# Fitting a nanobody to a DUF1858 domain-containing protein

How can a nanobody cover a surface where oily side chains lie among charged ones? This site on a DUF1858 domain-containing protein from Bacillota spans strands, helices and loops, and any polar group buried there needs a partner to replace the water it loses.

Target sequence: MMKIIQLNNSLYDICQKHPEVISIMSELGFTHINKPGLLQTAGKVMTIEKGCKMRGIPFDMVAKTFEQHGFTLMED

Starting nanobody: QVQLVESGGGVVQAGGSLRLSCAASGSSFSLLPMAWYRQAPGNVRRLVAAIDASGTSTNYEDSVRGRFTISRDNAENTVSLQMNSLKPEDTAIYYCNVLKTVLYSELSRGSWGQGTQVTVSS

The two are predicted to dock like this:
């Protein structure tokens, strides 16, 4: 099955559909994603792109990491 | 570049079926993942279904999962969408294109076709 992530979706919605994304985000340096309740609150208004800008993480690195885990990333 | 012509749309009663077809031309069809998109009145165009280049891996929007089937024939350069158990909310213009992704946006450059209208009456 082809695994697709719509980047316009909130981090909360992405992780609900694909729970393994939590581990991938931790691998990329978003370790606070594991704090209880944070995903259900801040995660509903956060996107992967916003997180990358806030943390100074190059989006190309993030995109390659998700592809290595079998995800296809879409903006629209 | 890939040139695309959609067909097979029409008016159908709720619960009915339609099969959409997409004729592709261009030298790279068998190398490209393909997709069907739809645009309902007053809404943005959204992904409905996607299929990888070999035809072995697929993805579906949750609302059509189990009702729609995407397939491809690389020998005939065609992509198809079998739509069963149609609902009024499936009413839209349906378009096919190369699957548009962030890493391969250069390969997905190209104009959309005119699309094919699907209207589902209750």

All structures and changes in binding described here come from prediction, with nothing measured in an experiment. Each mutant is built on the running best and compared with it. Numbering runs sequentially along each chain instead of following an antibody scheme.

## Y to E at position 104

Q: What happens when the binder's aromatic Y104, in CDR3, becomes glutamate?

A: The mutant ranks about level with the starting design, which remains the running best. Neither side chain keeps a steady hold on the target, which may explain why such different chemistry matters so little.

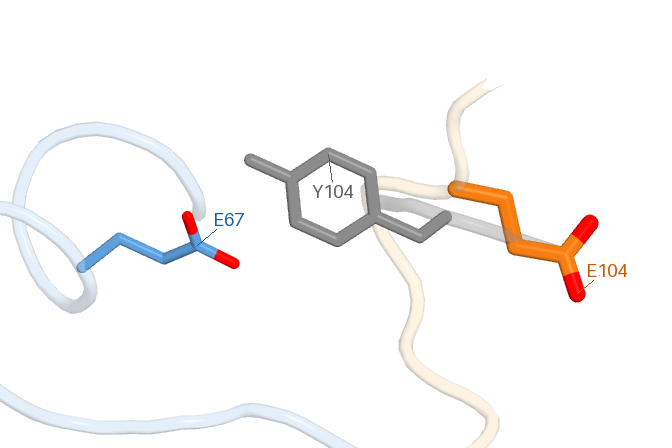
Y to E at position 104, with the old side chain in gray, the new one in orange and target E67 in blue. In every panel, a dashed line is a polar contact in that particular model; only those that persist from model to model count as bonds in the text.

## L to E at position 99

Q: How does the binder fare with glutamate in place of L99 in CDR3?

A: It ranks lower, and leucine stays. L99 rests against target M74, whereas the mutant cannot be placed reliably on the target. A likely reason is the cost of putting a charge beside a nonpolar methionine.

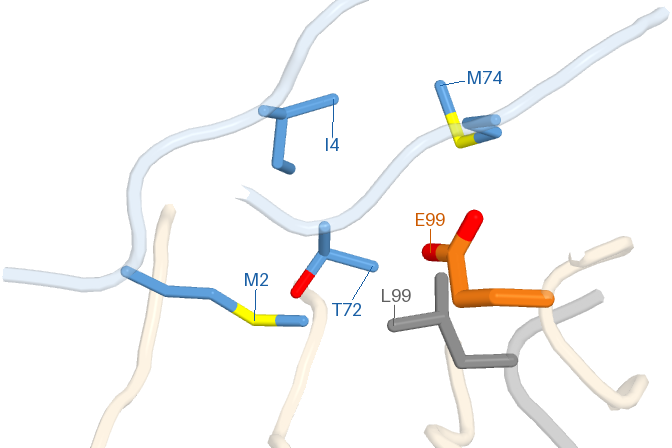
L to E at position 99, with target M2, I4, T72 and M74.

## S to A at position 57

Q: What follows when S57 in the binder's CDR2 is trimmed to alanine?

A: Predicted affinity is essentially unchanged, and the mutation is not kept. Serine forms a hydrogen bond to the backbone of target M2, while alanine only grazes target M1 and M2. That bond appears to be dispensable.

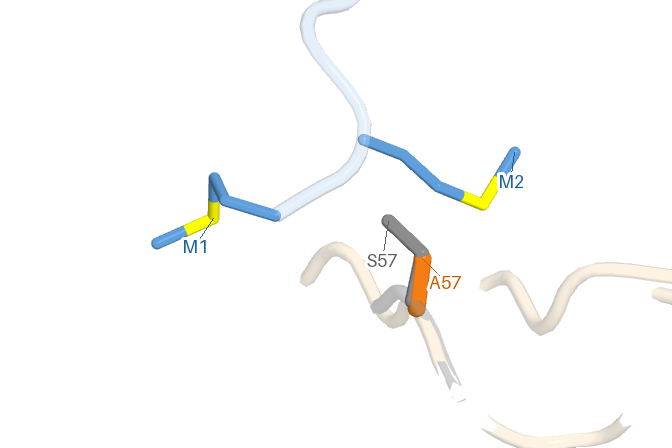
S to A at position 57, with target M1 and M2.

## I to D at position 51

Q: What does aspartate do in place of the binder's I51, also in CDR2?

A: It is expected to reduce affinity and is dropped. Isoleucine only brushes target M2, so lost contact hardly explains why the mutant has no dependable binding geometry. This position usually faces into a nanobody's core, where a charge could unsettle CDR2.

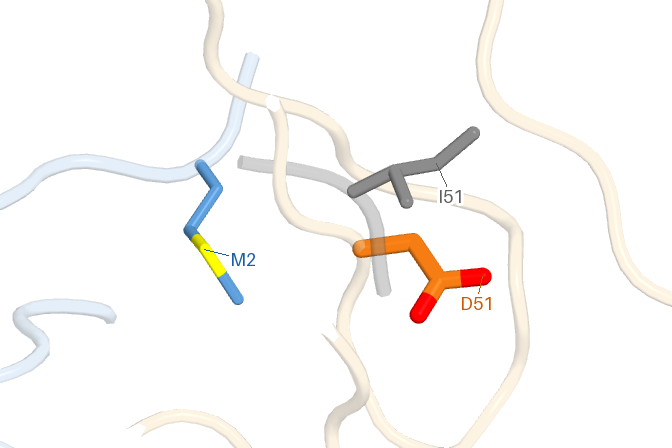
I to D at position 51, with target M2.

## L to R at position 103

Q: How does the design respond when L103 in CDR3 becomes arginine?

A: The mutant ranks higher and becomes the running best. Leucine lies against E67 on a target helix without answering its charge, whereas arginine makes a salt bridge to it. Elsewhere, binder K100 gains a backbone hydrogen bond with target E75, and binder L99 loosens from target M74. The benefit could come from the charge pair, the adjusted loop or both.

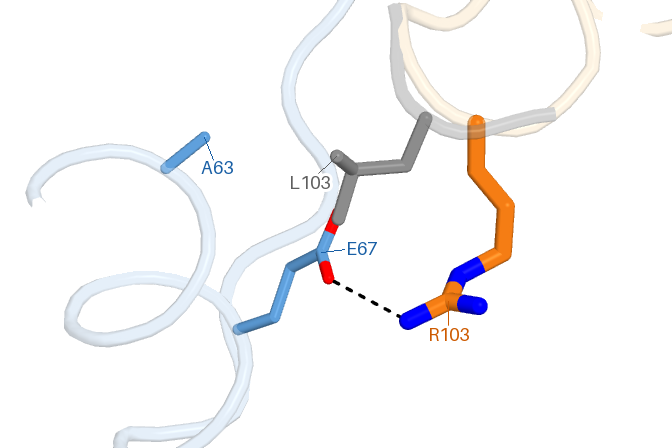
L to R at position 103, with target A63 and E67.

## L to V at position 99 and S to T at position 105

Q: What comes of putting valine at 99 and threonine at 105 in the binder's CDR3?

A: The pair is inferior by the score, and neither is carried forward. Valine settles against target M74, which leucine now touches only lightly, but threonine loses serine's hydrogen bond to target E75. Binder T101 also leaves target T72, while a close approach of like charges, binder R65 and target K17, disappears. The lost contacts may outweigh the gains, but neither mutation can be blamed alone.

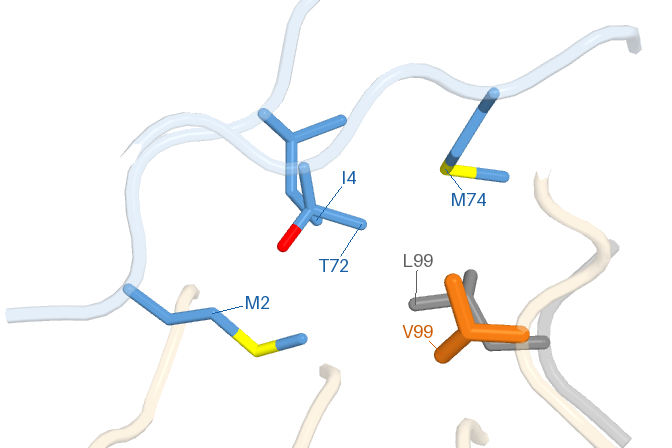
L to V at position 99, with target M2, I4, T72 and M74.

## D to G at position 52

Q: What is the effect of replacing the binder's D52, in CDR2, with glycine?

A: The mutant ranks lower, so aspartate remains. D52 has only marginal contact with target M2, and the mutant's placement is uncertain. The contacts do not explain the result, though glycine may make the loop too flexible.

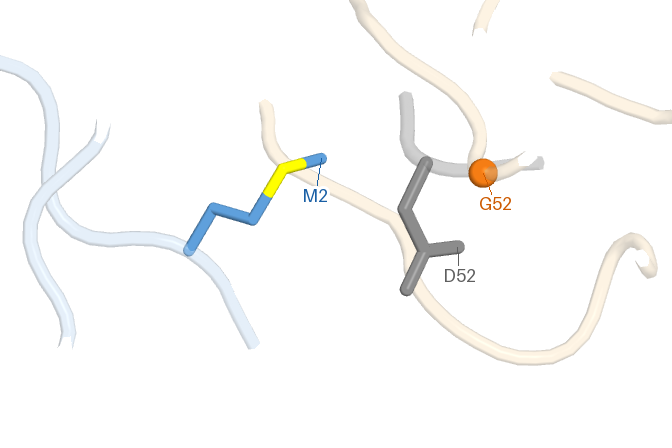
D to G at position 52, with target M2.

## I to V at position 51

Q: How does valine compare with isoleucine at position 51 of the binder's CDR2?

A: The two rank about equally, and the running best stands. Each just skims target M2. Taken with the aspartate mutant, this suggests that nonpolar character matters more here than exact size.

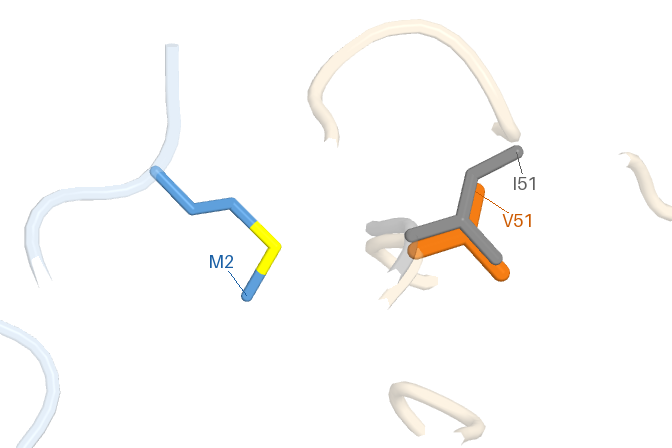
I to V at position 51, with target M2.

## N to P at position 59

Q: What happens when proline replaces N59 in the binder's CDR2?

A: The mutant ranks far lower and is discarded. Asparagine hydrogen-bonds to the backbone of target M2 and leans on target I4; with proline, no convincing complex emerges. Proline cannot donate a hydrogen bond and restricts the backbone, so it may also disturb the neighboring pairing of binder T58 with target M2.

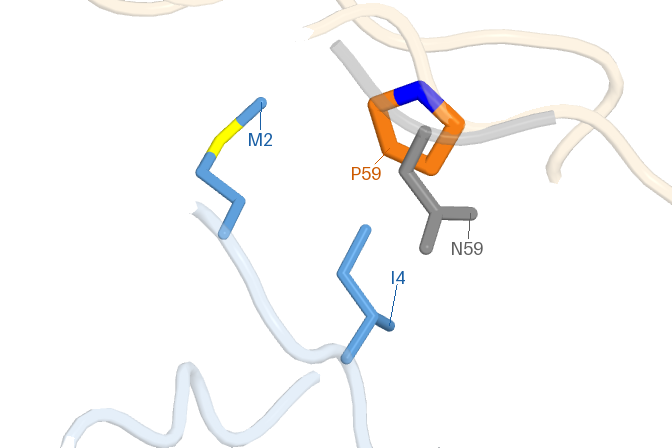
N to P at position 59, with target M2 and I4.

## T to I at position 101

Q: Where does the design rank with isoleucine instead of T101 in CDR3?

A: It ranks much as before, and threonine is retained. Both residues sit against target T72. Binder V102 gains contact with target L7, and binder R103 with target A63, but the added contacts bring no evident advantage.

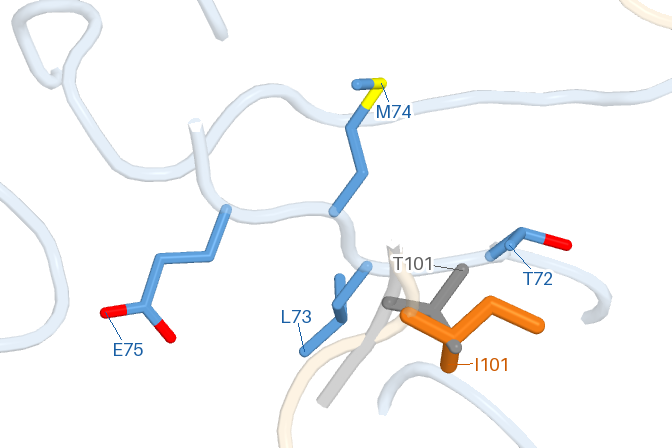
T to I at position 101, with target T72, L73, M74 and E75.

## P to I at position 33 and S to R at position 105

Q: What results when the binder's P33 in CDR1 becomes isoleucine and S105 in CDR3 becomes arginine?

A: Together they are expected to enhance affinity, and both enter the running best. Proline has no lasting target contact, whereas isoleucine meets the nonpolar target M2. Arginine lies along target E75 and replaces serine's hydrogen bond with a salt bridge. Both are plausible chemical matches, but their contributions cannot be separated.

Binder L99 also regains its fit against target M74. Binder R65 parts from target K17, and binder T101 from target T72, but those shifts also occur in the lower-ranked mutant at 99 and 105, so they seem unlikely to decide the outcome.

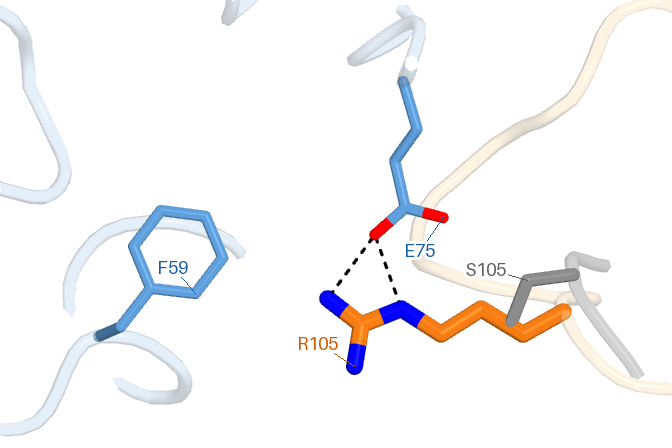
S to R at position 105, with target F59 and E75.

## I to V at position 51

Q: With I33 and R105 in the binder, what does valine do in place of I51 in CDR2?

A: Again the ranking hardly moves, and isoleucine stays. Either residue makes only glancing contact with target M2, so the extra carbon seems unimportant in both backgrounds.

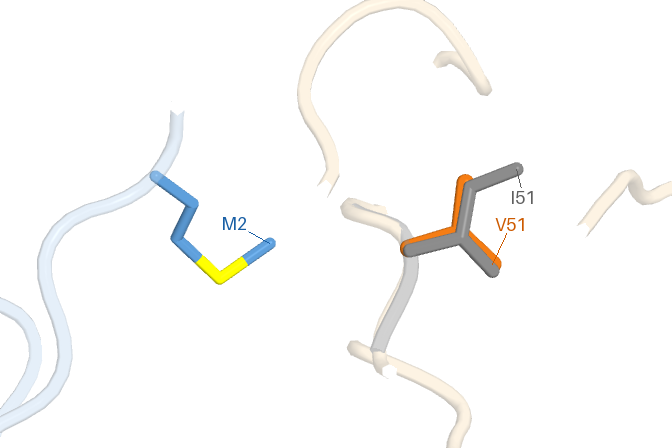
I to V at position 51, shown with target M2.

## G to A at position 110

Q: What does changing the binder's G110 to alanine do in CDR3?

A: The mutant is equivalent by the score and is not adopted. Neither residue engages the target consistently. Binder T101 returns to target T72 without apparent benefit, another hint that this contact carries little weight.

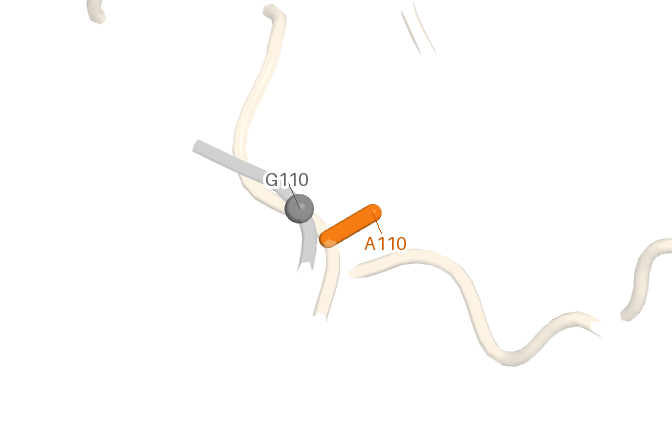
G to A at position 110, with no target residue near enough to draw.

## K to R at position 100 and R to L at position 103

Q: How does the binder fare when, within CDR3, K100 becomes arginine and R103 reverts to leucine?

A: Expected affinity is about the same, leaving the running best in place. R100 preserves lysine's backbone hydrogen bond with target E75 and adds packing and a salt bridge there. R103 by now scarcely reaches target E67, while leucine rests against it. The mutations could offset each other, or each could matter little.

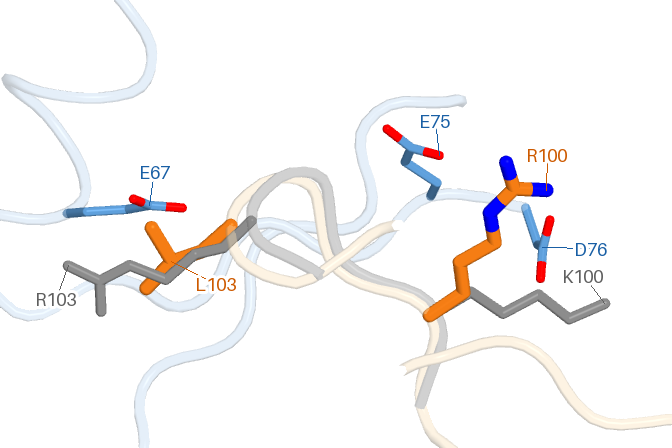
K to R at position 100 and R to L at position 103, with target E67, E75 and D76.

## S to G at position 108

Q: What follows from glycine in place of S108 in the binder's CDR3?

A: The rank holds roughly steady, and serine is kept. Neither residue has a stable partner on the target. Binder R103 makes fuller contact with target E67, to no clear effect.

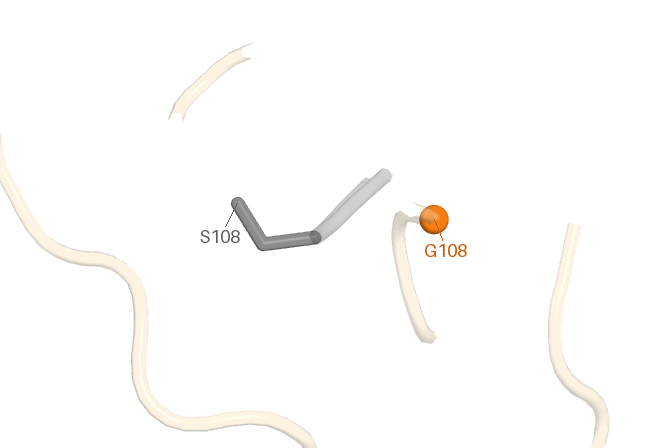
S to G at position 108, with the old binder laid onto the new pose and no target residue close enough to show.

## R to A at position 103

Q: What happens when the binder's R103 in CDR3 is shortened to alanine?

A: The mutant is superior by the score and becomes the running best. Both residues only brush target E67, so that contact does not explain the gain. The differences lie elsewhere: binder D62 forms a salt bridge with target K17, and binder K100 closes against target E75. Arginine outranks leucine earlier, when it bridges to E67; with that bridge gone, a small residue may let the rest of the interface settle.

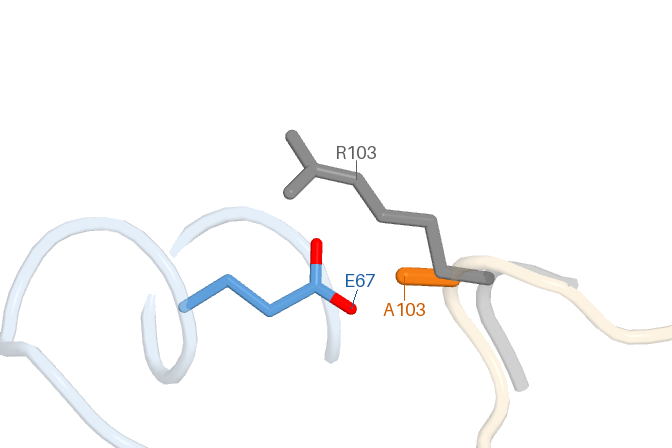
R to A at position 103, with target E67.

## The design as a whole

The overall best design carries P to I at position 33, L to A at position 103 and S to R at position 105. It ranks far higher than the start, and its interface is predicted with moderate confidence.

Final sequence: QVQLVESGGGVVQAGGSLRLSCAASGSSFSLLIMAWYRQAPGNVRRLVAAIDASGTSTNYEDSVRGRFTISRDNAENTVSLQMNSLKPEDTAIYYCNVLKTVAYRELSRGSWGQGTQVTVSS

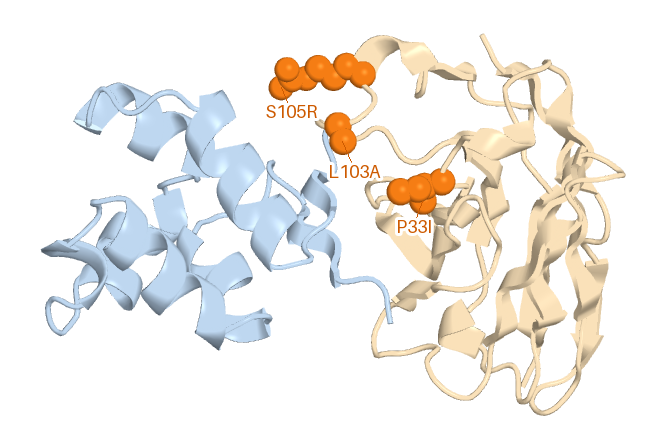
The whole final complex, with the target in pale blue, the binder in pale orange and side chains that differ from the start as orange spheres.

## What this target wants from a binder

The predictions favor backbone pairing along two stretches of the target. In CDR2, binder S57, T58 and N59 hydrogen-bond to the backbone of target M2, though the serine seems replaceable. In CDR3, binder K100 and V102 pair with the backbones of target E75 and L73, respectively.

Around those bonds, the favored design covers nonpolar surface with hydrophobic side chains. Binder I33 meets target M2, binder Y37, L47 and L99 gather around target M74, and binder V102 fits against target F59 and L73. Opposite charges complete the interface, with binder R105 at target E75 and binder D62 at target K17. I33 and R105 are supported only as a pair, and with them present, alanine is preferred to arginine at 103.

The predictions disfavor an acidic side chain at binder position 51 or 99, glycine at 52, the combination of V99 and T105, and especially proline at 59. They are largely indifferent to the mutations tried at 104, 108 and 110, and extra contacts alone do not assure a higher rank.